Biochemist: The target is a reverse transcriptase from Dreissena polymorpha, possibly just one domain of it.

Target sequence: MSSQVNENSQRCSEAIKRSNYNEQYSRKNNVKILDVQEDHQETIPQLTTKVLNILQDKGIQIQTEQLLAIHRIPNKKGNIRPVILKLKSNNDKTLIMRKRKELKAAGHRLVDDVTALNSALMNRLSLHPSIETTWFFNGSVFALTKNQERIKFDIYDDINNVISDHRTNSRK

Our starting design is a 78-residue minibinder: PKYDVTDESIEEVYFELWDMVKEAYKEGTFEQLLRELLEDNPGNQDFSNALFEVVKNIFDGKDDEMMDIINRLLDEFQ

Predicted starting complex, target first:
């Protein structure tokens, strides 16, 4: 493969990484809510009222002015479509997330709004034998190794190489 | 200790808190540590949110008592 083709492939990969990082950052104050019953011909105001009432039932007071956007996203056929809440601030998101257990008991799971590429990365990390746990924080994907190393990963990382590089830099 | 949480410092603060929380848990001083941290950083929502994320990422789904403690303390220091 020619040197020019290799350079273009690297530039494309870098562009995708930056695009994914920017997309994930724009979602950092979003909450995804699962299993919110769908009404026939549901309007955005109807969805908004329903979701804010669900939150209020658990002591979470979110005014409509604190929502930048609310909408459903696609799901597999026959499954309830998740709801995305785009909140004005990280504090608003944290207030909601603090009630995750109570909302789950009421039938509504709360999750971060993670990009497809970052979700695939987290899945790859969770299945890797050197990785104990993975999580999402501040727009980035992190993992804890079985040696208790906390490492930030990106979507095209070779997990073994990143761990090896981290250990080399730590020994200095 | 008192923390200034910015876009540039948030990861460093997060991991410093992580180390402190893990150590306090081993020592049996988890609640005392969290209380002292919140007392040292009054009205600092960015700090309180980072502390919550640390406790959640370590204990959520693993130790309900620790999750109850952080939530109670955050309510107390509102």
């Amino acid at each position: 493969m020619s040197s020019q083709v290799n350079e273009n492939s690297q530039r494309c990969s870098e562009a995708i990484k930056r695009s994914n990082y920017n997309e994930q950052y724009s979602r950092k104050n979003n909450v995804k809510i699962l299993d919110v019953q769908e009404d026939h011909q549901e309007t955005i105001p109807q969805l908004t009222t329903k979701v804010l009432n669900i939150l209020q039932d658990k002591g979470i007071q979110i005014q409509t002015e604190q929502l930048l956007a609310i909408h459903r996203i696609p799901n597999k056929k026959g499954n309830i479509r998740p709801v995305i809440l785009k909140l004005k601030s990280n504090n608003d998101k944290t207030l909601i997330m603090r009630k995750r257990k109570e909302l789950k008991a009421a039938g509504h799971r709360l999750v971060d709004d993670v990009t497809a590429l970052n979700s695939a990365l987290m899945n790859r990390l969770s299945l890797h034998p050197s990785i104990e746990t993975t999580w999402f924080f501040n727009g980035s994907v992190f993992a804890l190794t079985k040696n208790q190393e906390r490492i930030k990963f990106d979507i095209y990382d070779d997990i073994n190489n990143v761990i090896s590089d981290h250990r080399t830099n730590s020994r200095k | 200790p008192k923390y200034d949480v910015t876009d540039e410092s948030i990861e460093e603060v997060y991991f410093e808190l992580w180390d402190m929380v893990k150590e306090a848990y081993k020592e049996g001083t988890f609640e005392q540590l969290l209380r002292e941290l919140l007392e040292d950083n009054p009205g600092n929502q960015d700090f309180s949110n980072a502390l919550f994320e640390v406790v959640k990422n370590i204990f959520d789904g693993k130790d309900d008592e620790m999750m109850d403690i952080i939530n109670r303390l955050l309510d107390e220091f509102q």

How does it sit?

Structural biologist: Binder helix 1 lays I10, Y14, F15 and W18 across a patch formed by the target's W135, F137, F142 and R150. Helices 3 and 4 meet the target helix bearing T94 and R98, and acidic binder side chains pair with target arginines and lysines. All structures and binding effects here are computed, and none has been tested experimentally.

Biochemist: The first round swaps E27K, N49D and D60E into the binder. Does that affect binding?

Structural biologist: It seems to: predicted binding improves, and this becomes the working design. N49 only rests against target T94, whereas D49 also hydrogen-bonds to target N91, including its backbone. E60 keeps the salt bridge to target R100, and position 27 makes no lasting contact. The carboxylate at 49, a good hydrogen-bond acceptor, is the likeliest help, though it isn't tested alone.

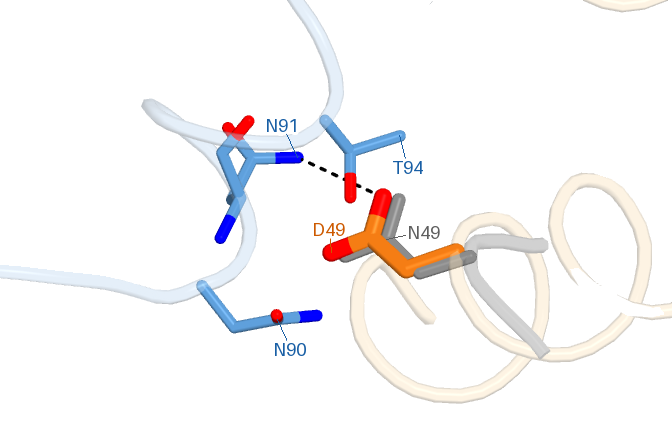
N49D beside target N90, N91 and T94, with the old side chain gray, the new one orange and target residues blue. The close-ups each come from a single predicted structure, whose polar contacts are dashed; a bond that most other predictions lack is treated as absent in the text.

Biochemist: Do D49A, E60D and L74Y cost us anything?

Structural biologist: Yes, predicted binding drops sharply. Alanine gives up the hydrogen bonds from 49 to target N91, although Y74 now bonds to that residue. D60 pairs with target R100 and K101, while binder D64 loses K101. The new contacts, including binder D7 bonding to target Y25, apparently don't compensate.

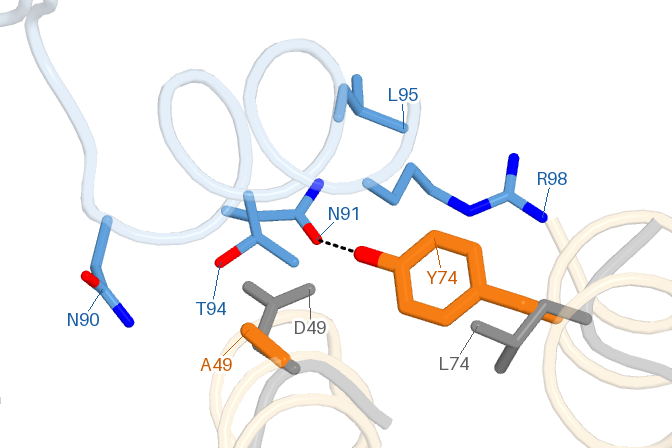
D49A and L74Y near target N91, T94 and R98.

Biochemist: Would I regret ordering D19Y, K56Q and L74M?

Structural biologist: Probably; modeled binding is much worse, with no reliable placement of the binder. K56Q removes a positive charge near target R100, which sounds helpful. But tyrosine cannot replace D19's salt bridge to target R150, and L74's fit against target R98 may suffer too.

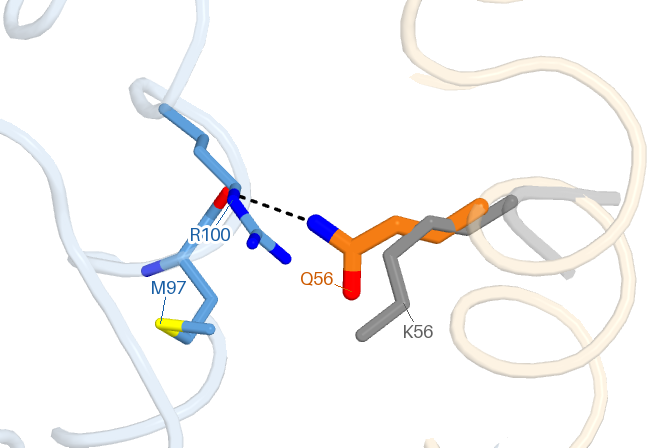
K56Q near target M97 and R100.

Biochemist: Is F15Y with E60Q and N71G better, worse or the same as the working design?

Structural biologist: Far worse in the prediction, and the binding mode is unresolved. F15 normally lies against target F142 and R150, where a hydroxyl might not fit. Glutamine lacks the charge for pairing with target R100, and glycine removes N71's side chain from target R98. Any could be responsible.

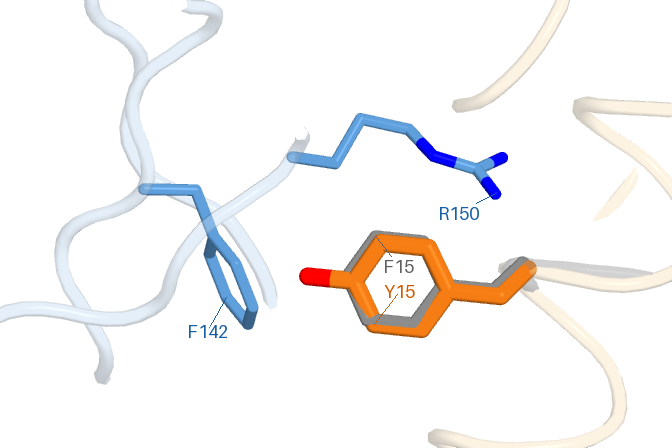
F15Y with target F142 and R150, the variant overlaid on the earlier design's pose.

Biochemist: Tell me whether P1M, W18R and M66K change binding.

Structural biologist: They seem to: predicted binding weakens greatly, leaving no trustworthy pose. P1 and M66 have no steady contact with the target, but W18 lies against its W135 and R150. I suspect the arginine, which replaces a broad ring with a positive charge beside another.

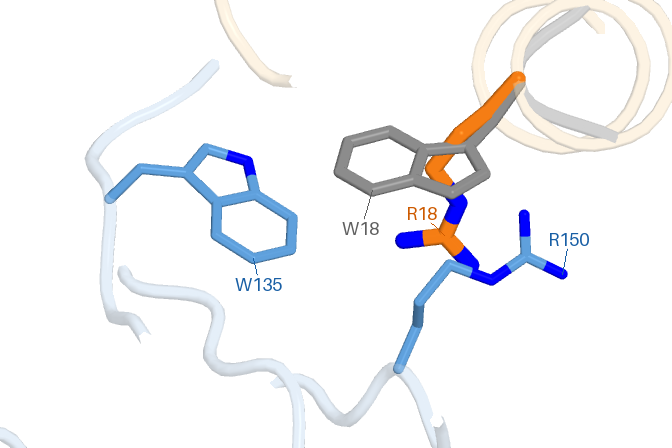
W18R with target W135 and R150, the variant overlaid on the earlier design's pose.

Biochemist: Is there a price for Q45D, F52Y and L74V?

Structural biologist: Yes, a large predicted loss, and the binder finds no convincing position. In the working design, Q45 hydrogen-bonds to target N91, F52 nestles against target T94, M97 and R98, and L74 touches that same arginine. A more polar ring and a shorter aliphatic side chain could both loosen this packing.

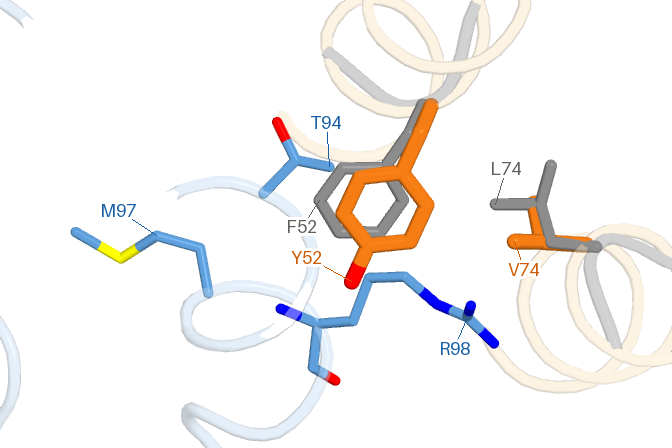
F52Y and L74V with target T94, M97 and R98, the variant overlaid on the earlier design's pose.

Biochemist: Would I be sorry to order Y14Q with E60A?

Structural biologist: Probably; computed binding falls a long way. Q14 retains tyrosine's hydrogen bond to target W135 and its contact with F137, though it has no ring to offer. A60 loses the salt bridge to target R100, and binder D49 loses a hydrogen bond to target N91. Both the ring and the charge may matter.

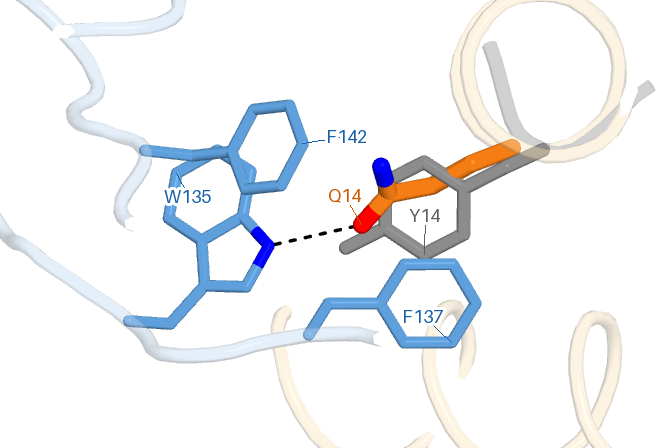
Y14Q near target W135, F137 and F142.

Biochemist: How do S9N, E36K and N57D compare with the working design?

Structural biologist: Better, by prediction, so all three carry forward. Positions 9 and 36 have no steady target contact before or after. N57 simply leans on target W135, while D57 adds a hydrogen bond, plausibly accepting from the indole NH. That is the visible gain, though the other swaps may contribute.

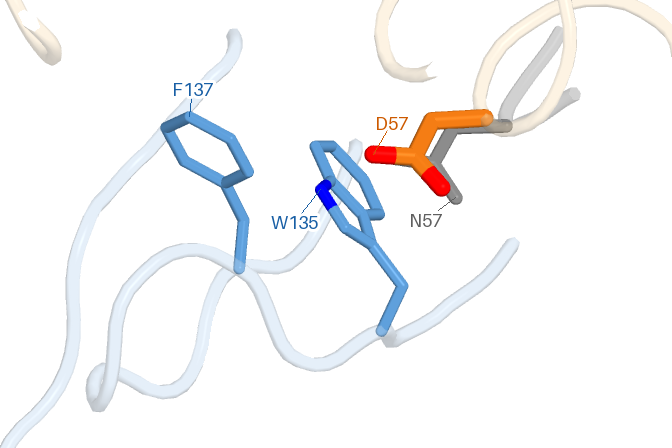
N57D beside target W135 and F137.

Biochemist: Do D46G, F52W and E53V affect binding?

Structural biologist: They seem to: modeled binding weakens markedly. Glycine loses D46's hydrogen bond to target N91. W52 still touches target T94 and R98 and adds M97, and V53 stays against target F137. Binder D7 gains a salt bridge to target K28, but binder D57 loses its bond to target W135. The lost hydrogen bonds may outweigh the gains.

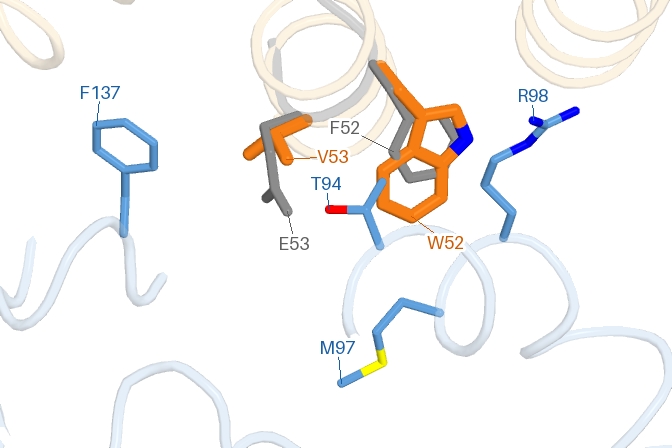
F52W and E53V with target T94, M97, R98 and F137.

Biochemist: Do we give anything up with F15Y, Q45Y and N71K?

Structural biologist: Yes, a great deal of predicted binding, and no pose is dependable. Q45 only grazes target N91 beforehand, but N71 hydrogen-bonds to target R98, which could repel a lysine. F15Y again accompanies a collapse, yet both times position 71 also changes, so I can't separate them.

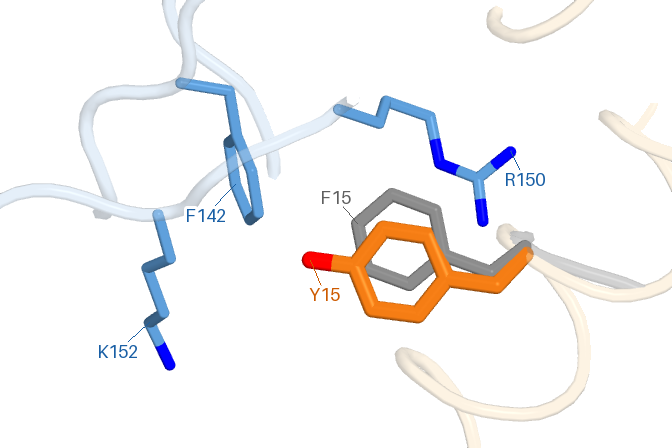
F15Y with target F142, R150 and K152, the variant overlaid on the earlier design's pose.

Biochemist: Are A50L and M66P swaps I'd regret?

Structural biologist: No, they improve predicted binding and join the working design. A50 makes no steady contact, whereas leucine reaches target F137, a natural hydrophobic partner. Binder F15 also gains a backbone hydrogen bond to target R150, and binder D49 settles against target N91. Position 66 stays off the interface, so the contacts can't tell us proline's role.

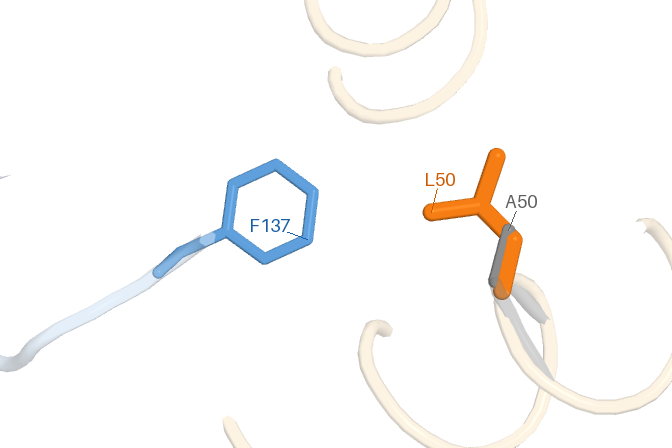
A50L beside target F137.

Biochemist: Better, worse or the same with Y14W and D49Q?

Structural biologist: Much worse in the model, and the binder sits differently. W14 touches target F137 but lacks tyrosine's hydrogen bond to W135. Q49 leaves target N91 and T94 and ends up against F142. Losing those polar anchors may be what lets the binder shift.

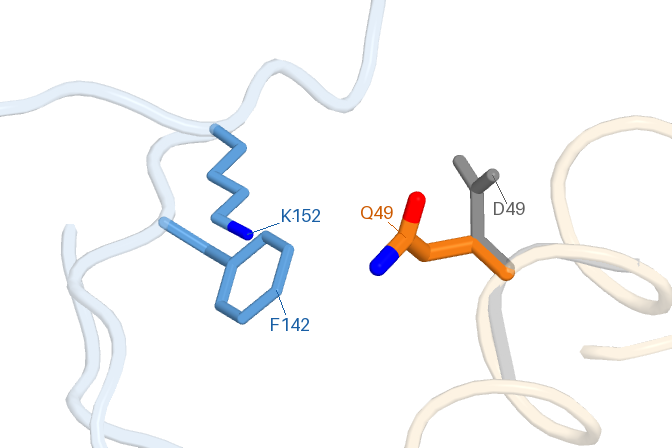
D49Q near target F142 and K152, the old binder overlaid on the new pose.

Biochemist: Do V21L, D49N and D57H make a difference?

Structural biologist: They seem to: predicted binding weakens. Position 21 remains out of contact. N49 still hydrogen-bonds to target N91 and touches T94, but no longer packs against N91. H57 keeps target W135 and adds F137. These modest changes explain little, though removing negative charges near such a basic surface might hurt.

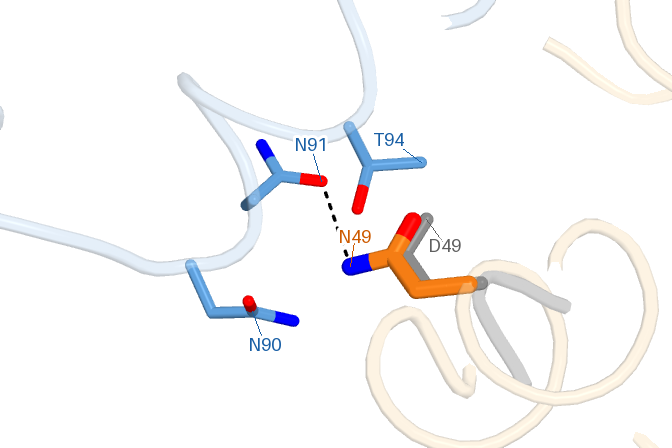
D49N beside target N90, N91 and T94.

Biochemist: Do E11N, F52Y and E60W cost us binding?

Structural biologist: Yes, heavily, according to the prediction. N11 trades a salt bridge with target K152 for a hydrogen bond to N138. W60 lies against target R100 and K101 without the charge pairing. Y52 keeps target R98 but loses T94 and M97. Binder I10, F15 and D49 also shed contacts, suggesting a broadly looser fit.

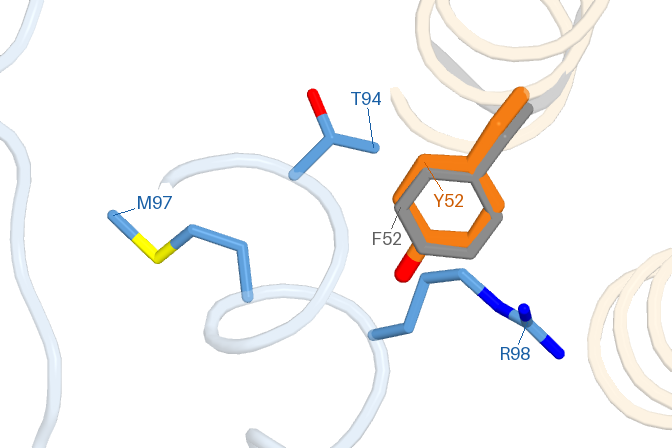
F52Y near target T94, M97 and R98.

Biochemist: Would I regret ordering F15W, W18H and E53M?

Structural biologist: Probably; expected binding is far poorer. W15 adds contact with target W135 but loses the backbone hydrogen bond to R150. The smaller H18 bonds to that arginine but loses target W135. M53 only brushes target F137, and binder I10 leaves target N138. The original aromatic pair seems to fit better, though E53M shares the suspicion.

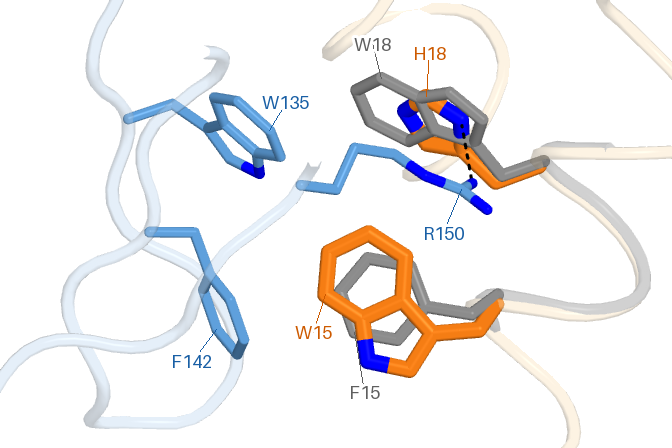
F15W and W18H with target W135, F142 and R150.

Biochemist: So which design is best overall?

Structural biologist: The one carrying S9N, E27K, E36K, N49D, A50L, N57D, D60E and M66P. It is predicted to bind far better than the start, with a confidently modeled interface.

Final sequence: PKYDVTDENIEEVYFELWDMVKEAYKKGTFEQLLRKLLEDNPGNQDFSDLLFEVVKDIFEGKDDEPMDIINRLLDEFQ

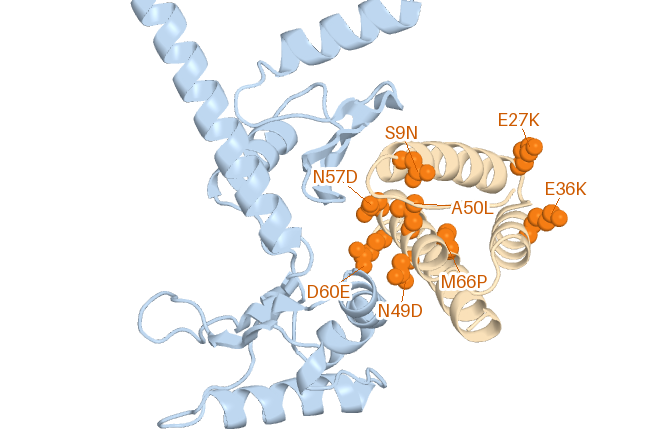
The whole final complex, with the target pale blue, the binder pale orange and side chains that differ from the start as orange spheres.

Biochemist: What does this target want from a binder?

Structural biologist: The predictions favor aromatic Y14, F15 and W18, with aliphatic I10 and L50, over the target's W135, F137, F142 and R150 patch. On the target helix around T94 and R98, they favor binder F52 and L74 for packing and N71 for hydrogen bonding.

Around that core they favor acids. Binder E11, D19, E60, D64 and D75 pair with target K152, R150, R100, K101 and R98, respectively. Binder D46 and D49 hydrogen-bond to target N91, and binder D57 sits against target W135, although its hydrogen bond doesn't persist in the final model.

Since swaps always come in groups, individual preferences are inferences. Still, the predictions argue against stripping those acids, putting positive charges beside the target's arginines, or resizing or adding hydroxyls to the interface aromatics, even when the replacement makes a new contact.